# Editing a nanobody against uroporphyrinogen-III synthase

The starting design is a nanobody modelled against uroporphyrinogen-III synthase from Lachnospiraceae, sitting across a helix and its neighbouring loops and strands.

Target: MEVPAIATVPYMQQPGIRRALDQLEDYSWVVFTSQVGVRIFFEEMAENDVDVRRLSGVHLAVIGEGTRKALRERGILADLMPEVYEGEALAEALIRQGIRGKKILIPRAAKGNQMLVPMLEGAGAYVEDLPIYETVYRECQSIDLKEEFAGGRIDCVVFTSASTVDGFAAVTGGIDYKKVKAACIGRQTQERARQYGMQCYVAEKATIDSLVELTERIKEDEKETQKIKRM

Starting nanobody: QVQLQESGGGLVQAGGSLRLSCAASGSTFGIEGMGWYRQAPGKQREFVAISADDKILYAGSVKGRFTISRDNAKNTVYLQMNSLEPEDTAVYYCNVYDYGFRYWGQGTQVTVSA

This is the structural model for those sequences.
């Protein structure tokens, strides 16, 4: 039996990010590993009335070109980008800058590269690895799915097989499946989700990357709707 | 929440060996990375070894003497410490990543006598 998968909304009321923003000048580096991390971090700055000039003494590192462009769109040039867009290469590039005794903030997904933090800490940095969103799915056995849907905390559910659709349905009997947005890896998964009455979306390619892109598109549509309702 | 149980520390003469273990329980998301840090008296906690994403990283001071391994079915990480030196004396802490959050054990004392 396969465990169902969920893509969840980035949580915006993270107390750790407020504390980091209050002490922003204490960091030598802020490190971004995704475009989403940049977006959410600066949205939190704006929401907390934190002026971008508070970063003037702080160096910014990015994992790759997409993340660099996200900063540039906000008028900010990254100080460091590795030649290879991987967490280990980013860590090596930071280590070459001399990070012993320095404070480093990493506002990123809850699940990210597992070597980045140990490498930086092994080189003597004080690292604050701050989870500010969830970009992939998590196994649903640790959460009450009915309560999460009722609370509006789930944008969509990610399905990687027809079996994961069946597993989701087995634990969620009684919810309104017409309100469930199903991000499906392929057509067979899509057809199974449709049989339950879900709002089905299918990735252009049967790859995790394509599925992630699909979930981000679904999330953007949700944000537009929420902005309209609050007017 | 993840609960960590460390064992295997103790007193050993220089040149000796010890094997540390750390069992993780209570996780519902699956353990992503497991590793070891240590803290000697009067020093900051320092990295020793980690096993994550089918990769292993060692601190330079222990490379070639220590070997990390995992039993993923038991959510248990091991540290085989060979050719121990007095400078390896420290409290050794298990460190576990479960869905991006770090958990720490209470530590186990390793003492290497000359």
């Amino acid at each position: 039996m396969e465990v169902p998968a969920i893509a969840t909304v980035p949580y915006m009321q993270q107390p750790g990010i407020r504390r980091a923003l209050d002490q922003l000048e204490d960091y030598s580096w802020v490190v971004f590993t995704s475009q989403v991390g940049v977006r959410i971090f600066f949205e939190e700055m704006a929401e907390n009335d934190v002026d971008v000039r508070r970063l003037s003494g702080v160096h910014l590192a990015v994992i790759g070109e997409g993340t660099r462009k996200a900063l540039r769109e906000r008028g900010i040039l990254a100080d460091l980008m590795p030649e290879v867009y991987e967490g280990e290469a980013l860590a090596e590039a930071l280590i070459r800058q001399g990070i012993r005794g320095k404070k480093i903030l990493i506002p990123r997904a809850a699940k990210g590269n597992q070597m980045l933090v140990p490498m930086l800490e092994g080189a003597g940095a004080y690292v604050e690895d701050l989870p500010i969103y969830e970009t992939v799915y998590r196994e649903c056995q640790s959460i009450d799915l009915k309560e999460e849907f009722a609370g509006g905390r789930i944008d969509c559910v990610v399905f990687t097989s027809a079996s994961t659709v069946d597993g989701f349905a087995a634990v969620t009997g009684g919810i309104d499946y017409k309100k469930v947005k199903a991000a499906c890896i392929g057509r067979q998964t899509q057809e199974r989700a449709r049989q339950y009455g879900m709002q089905c979306y299918v990735a252009e390619k049967a790859t995790i990357d394509s599925l992630v892109e699909l979930t981000e598109r679904i999330k953007e549509d949700e944000k537009e709707t929420q902005k309209i309702k609050r007017m | 929440q993840v609960q960590l149980q460390e064992s295997g520390g103790g007193l050993v003469q220089a040149g000796g060996s010890l094997r540390l273990s750390c069992a993780a329980s209570g996780s519902t998301f699956g353990i992503e990375g497991m590793g070891w840090y240590r803290q000697a008296p009067g020093k900051q906690r320092e990295f020793v070894a980690i096993s994550a994403d089918d990769k292993i990283l060692y601190a330079g001071s222990v490379k070639g003497r220590f070997t990390i391994s995992r039993d993923n079915a038991k959510n248990t990480v091991y540290l085989q410490m060979n050719s121990l030196e007095p400078e390896d004396t420290a409290v050794y802490y298990c460190n576990v990543y479960d869905y991006g959050f770090r958990y720490w054990g209470q530590g186990t004392q390793v003492t290497v006598s000359a």

Numbering runs sequentially along each chain, without an antibody scheme. The nanobody's F47, I50 and L57 cover the target's helical M115, P118 and M119, while its Y37 and R102 engage target E121. Its CDR1 meets target K111 and Q114, and its CDR3 reaches A110, P131 and E134. All structures and outcomes here are computed predictions, untested by experiment.

## E to N at position 32

This CDR1 edit is predicted to improve binding. The nanobody's E32 forms a salt bridge with target K111 and rests against Q114, whereas N32 keeps only the Q114 contact. Losing a salt bridge does not explain a gain, though a shorter, neutral side chain may suit this loop. N32 enters the working design.

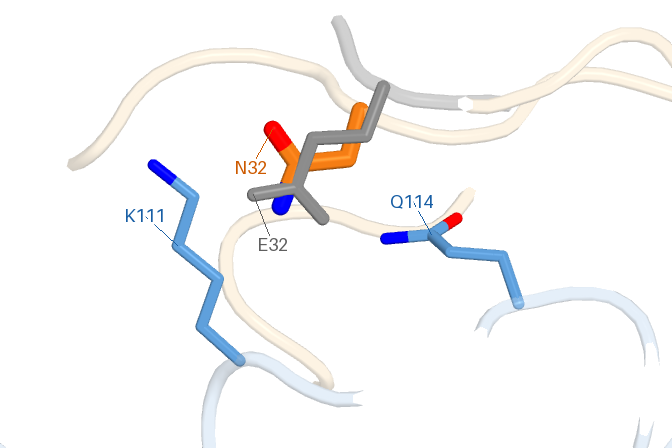
E to N at position 32 near target K111 and Q114, with the old side chain gray, the new one orange and target residues blue. In every panel, a dashed line is a polar contact in that particular model; the discussion ignores those that don't recur across predictions.

## D to H at position 53, F to Y at position 101

With these CDR2 and CDR3 edits, predicted affinity falls sharply. Beforehand, the nanobody's D53 only grazes target Q114 and its F101 has no consistent partner. The candidate cannot be placed reliably, so neither edit can be singled out.

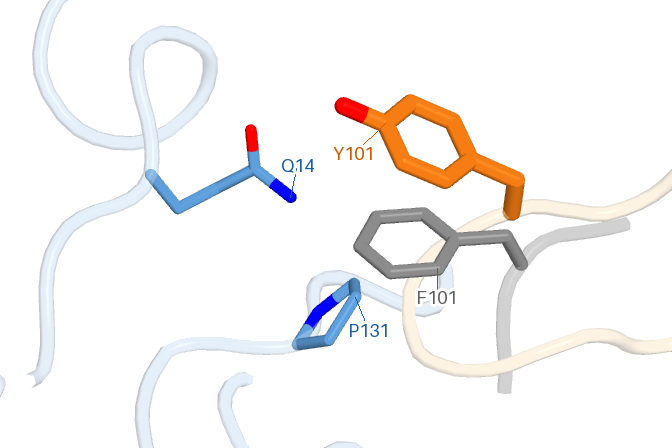
F to Y at position 101, overlaid on the earlier pose near target Q14 and P131.

## N to I at position 32

Isoleucine here is predicted to impair binding. The nanobody's N32 lies against target Q114, but the candidate's position is uncertain. A branched, oily side chain may be a poor neighbour for that polar amide.

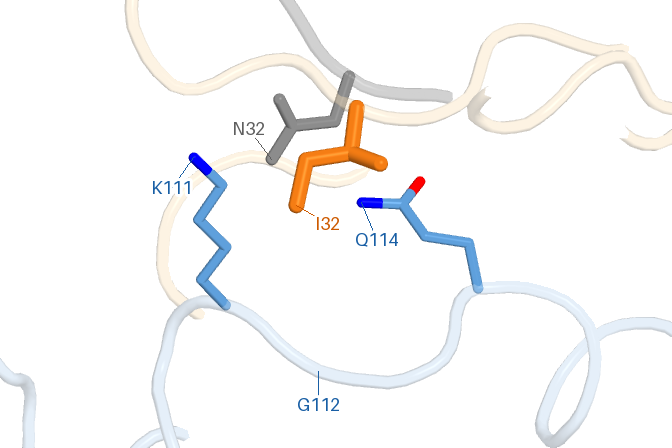
N to I at position 32, overlaid on the earlier pose near target K111, G112 and Q114.

## Y to I at position 97, G to D at position 100

This CDR3 pair is strongly disfavored by the calculation. The nanobody's Y97 leans on target Q114 and its G100 brushes A110. No dependable pose emerges, and either losing the ring or adding a charge could be responsible.

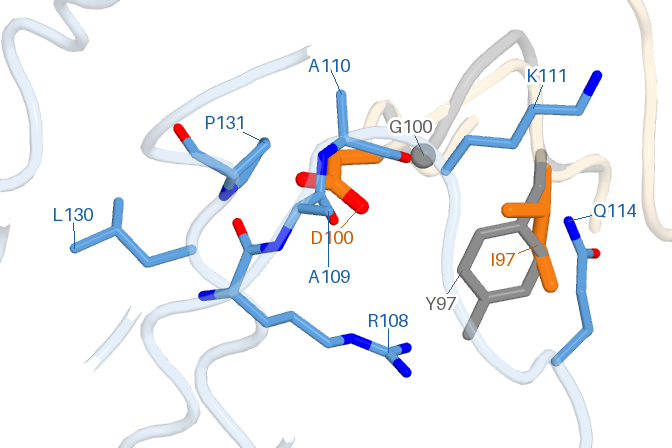
Y to I at position 97 and G to D at position 100, overlaid on the earlier pose near target A110, Q114 and P131.

## G to A at position 100, F to Y at position 101

The candidate is a poorer predicted binder, with no settled pose. The nanobody's G100, beside target A110, may need a backbone shape that glycine adopts easily. However, the hydroxyl added at 101 could equally be the cause.

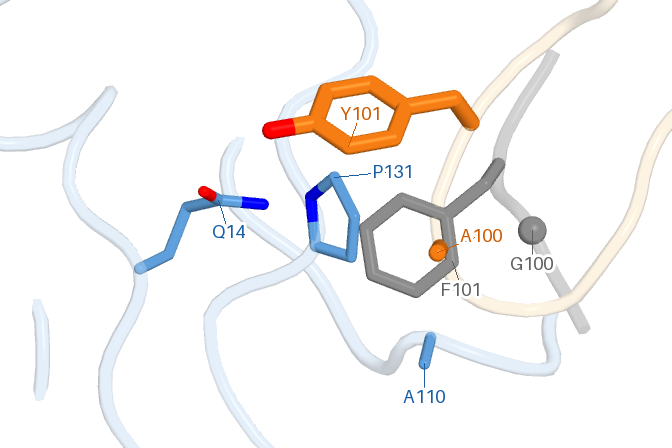
G to A at position 100 and F to Y at position 101, overlaid on the earlier pose near target Q14, A110 and P131.

## N to S at position 32

Serine leaves predicted affinity about the same. It reaches target Q114 less well than asparagine, but the nanobody's D53 gains a hydrogen bond to that residue's backbone and its K55 meets target M115. These shifts may offset one another. The working design keeps N32.

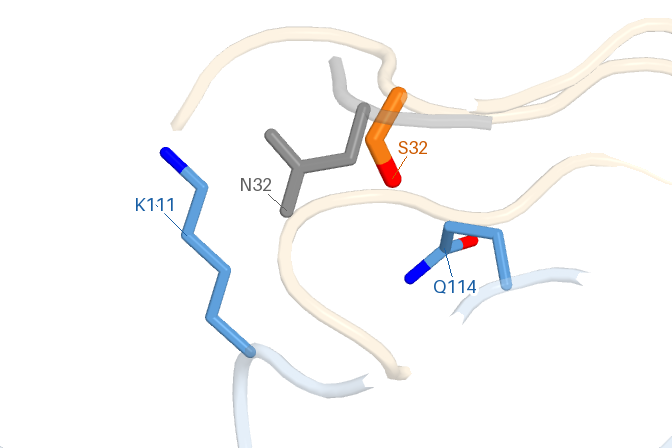
N to S at position 32 near target K111 and Q114.

## K to N at position 55

After this CDR2 edit, the nanobody is predicted to bind far more weakly. Its K55 forms a salt bridge with target E88, and the candidate has no trustworthy placement. Asparagine probably lacks the reach and charge this spot needs.

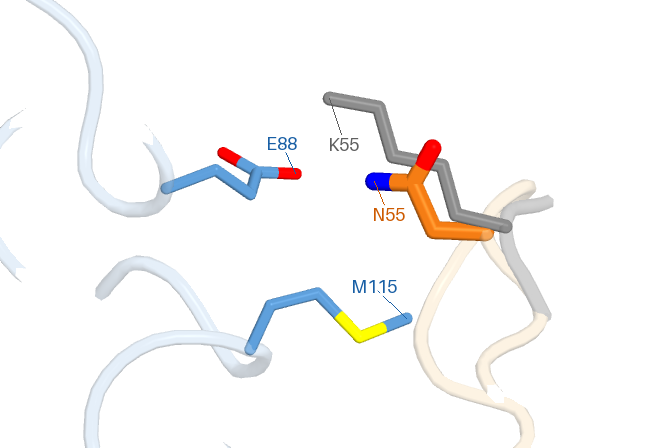
K to N at position 55, overlaid on the earlier pose near target E88 and M115.

## I to L at position 50

Predicted affinity drops steeply with leucine. The nanobody's I50, in CDR2, sits against target M115 and P118, while the candidate's pose is unresolved. Both side chains are hydrophobic and equal in size, so shape is the likely issue.

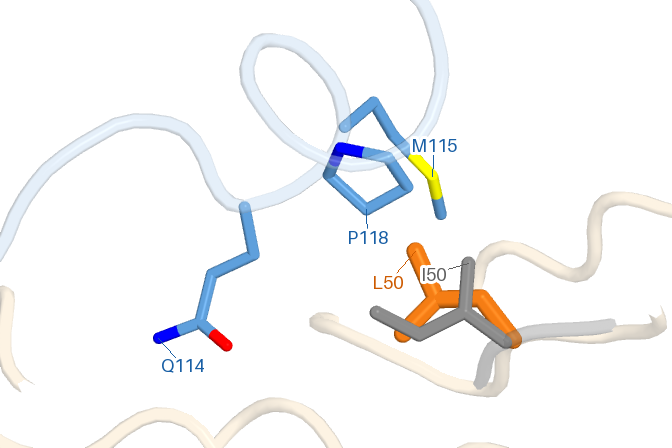
I to L at position 50, overlaid on the earlier pose near target Q114, M115 and P118.

## G to K at position 33

Lysine in this CDR1 slot is predicted to impair binding severely. The nanobody's G33 hydrogen-bonds through its backbone to target Q114, and the candidate finds no reliable position. A long, charged side chain may disturb that close approach.

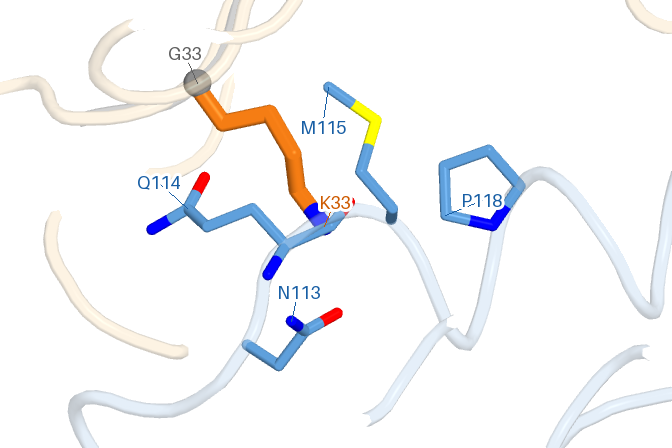
G to K at position 33, overlaid on the earlier pose near target Q114, M115 and P118.

## G to P at position 33, Y to F at position 99

The calculation disfavors this pair and leaves its pose in doubt. Proline removes the backbone NH at 33, which might break the hydrogen bond to target Q114. Phenylalanine removes the hydroxyl from the nanobody's Y99, which lies against target K111. Their effects cannot be separated here.

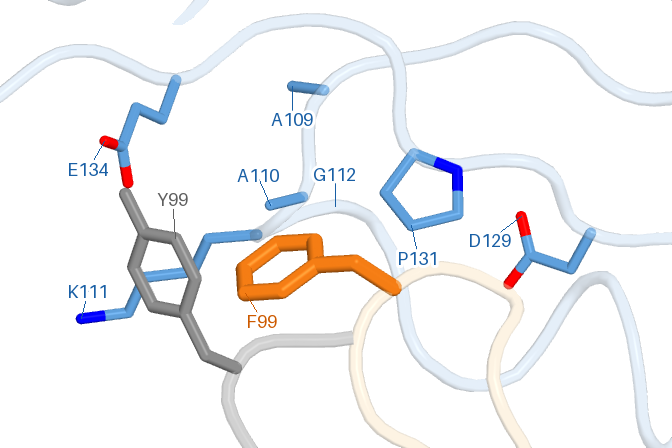
Y to F at position 99, overlaid on the earlier pose near target A110, K111 and E134.

## Y to L at position 97

Leucine makes a poorer predicted binder. The nanobody's Y97 rests on target Q114, whereas the candidate cannot be positioned with confidence. A broad aromatic ring may cover this surface better.

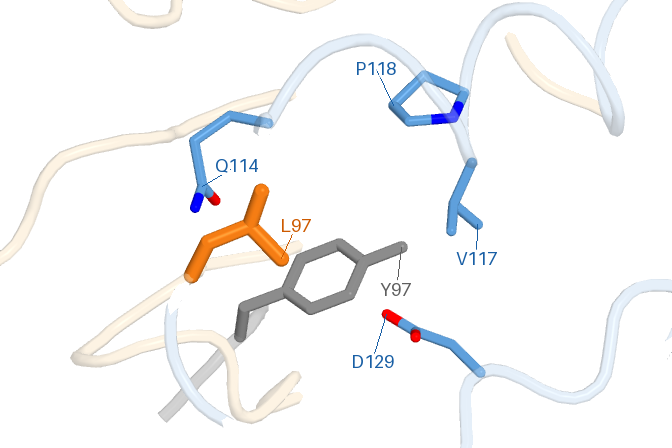
Y to L at position 97 near target Q114, V117, P118 and D129.

## I to F at position 50

The candidate is predicted to bind much more tightly. Like isoleucine, F50 contacts target M115 and P118, and the nanobody's K55 now lies against M115 too. Given leucine's result, the likely advantage is a flat ring that fits against methionine and proline. F50 joins the working design.

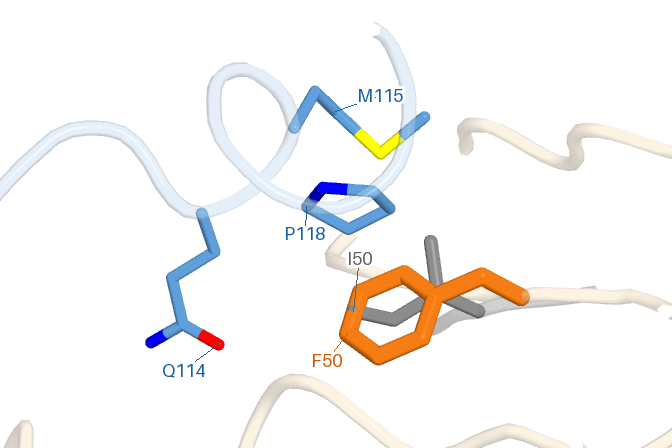
I to F at position 50 near target Q114, M115 and P118.

## Y to F at position 99, with F50 present

Predicted affinity falls a long way. The nanobody's Y99 nestles against target A110, K111 and E134, but F99 meets target Y137 instead. That switch suggests the hydroxyl helps hold the binder in place.

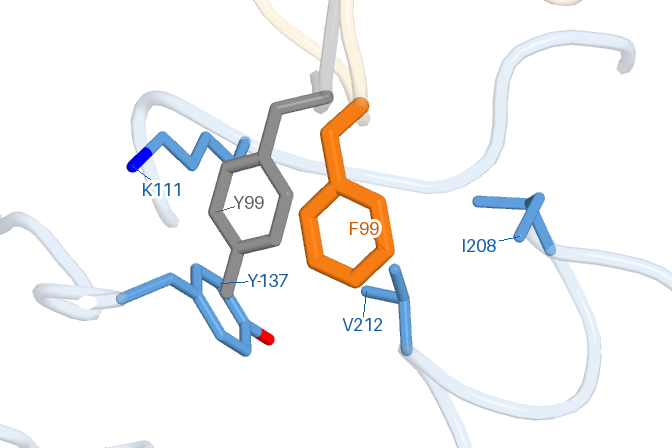
Y to F at position 99 near target K111 and Y137, with the old binder overlaid on the new pose.

## G to Q at position 33, Y to W at position 97

Together these edits are predicted to improve binding. The nanobody's Q33 lies against target Q114, replacing glycine's backbone hydrogen bond, while N32 loses touch with it. Where Y97 only skims target Q114, V117 and D129, W97 settles on V117. A neutral amide and a larger hydrophobic ring plausibly suit these partners, but neither is tested alone. Both enter the working design.

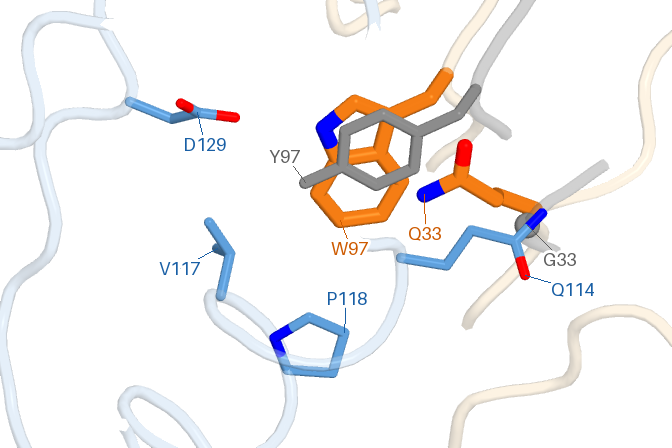
G to Q at position 33 and Y to W at position 97 near target Q114, V117, P118 and D129.

## F to V at position 101

Valine is disfavored by the calculation. In the working design, F101 contacts target Y11 and P131, while V101 holds neither. The nanobody also loses hydrogen bonds from Y99 to target E134 and from G100 to target A110, suggesting that the ring steadies CDR3.

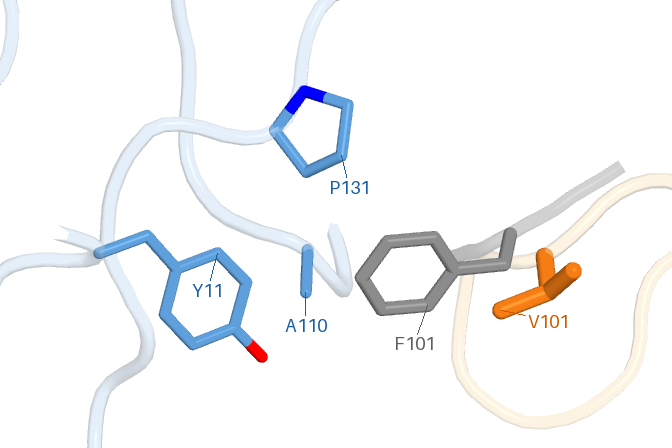
F to V at position 101 near target Y11, A110 and P131.

## F to I at position 101

With isoleucine, the candidate is predicted to bind more weakly. It too has no lasting contact with target Y11 or P131. Hydrophobicity alone seems insufficient without phenylalanine's reach and flat face.

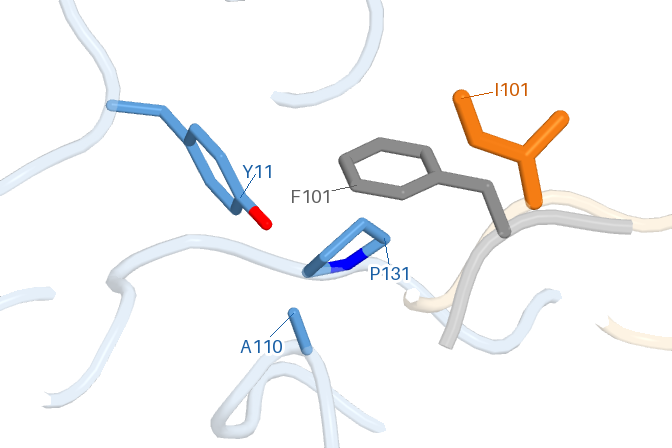
F to I at position 101 near target Y11, A110 and P131.

## Y to F at position 99, with Q33 and W97 present

This edit is predicted to impair binding. The nanobody's Y99 now hydrogen-bonds to target E134 while contacting A110 and K111, but F99 only grazes A110. Its neighbour F101 shifts from target Y11 to M12. Again, the hydroxyl appears to anchor the loop.

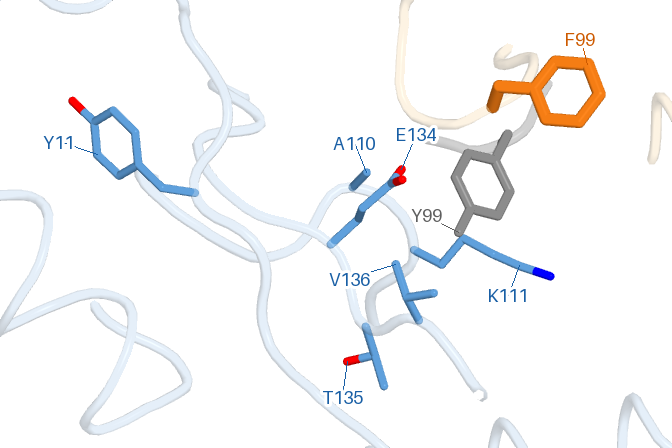
Y to F at position 99 near target Y11, A110, K111 and E134.

## What the predictions favor

The best design carries N32, Q33, F50 and W97. It is a far better predicted binder than the start, though its interface is modelled with only moderate confidence.

Final nanobody: QVQLQESGGGLVQAGGSLRLSCAASGSTFGINQMGWYRQAPGKQREFVAFSADDKILYAGSVKGRFTISRDNAKNTVYLQMNSLEPEDTAVYYCNVWDYGFRYWGQGTQVTVSA

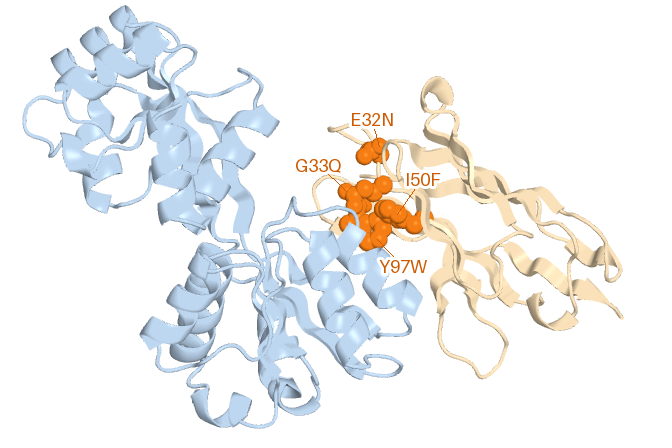
The final complex, with the target pale blue, the nanobody pale orange and changed side chains as orange spheres.

The predictions favor aromatic rings on the target's hydrophobic surfaces: F50 on M115 and P118, F101 on Y11 and P131, and W97 on V117, the last supported only together with Q33. They also favor tyrosine at 99 beside target E134, lysine at 55 opposite target E88, and a small, neutral polar residue at 32. Glycine at 100 looks worth keeping, though it is never changed alone. The nanobody's Y37, Q44, F47, A52, L57 and R102 also carry the interface but go untested.

The calculation argues against aliphatic replacements for the rings at 97 and 101, isoleucine at 32, lysine at 33, leucine at 50, asparagine at 55, and losing the hydroxyl at 99.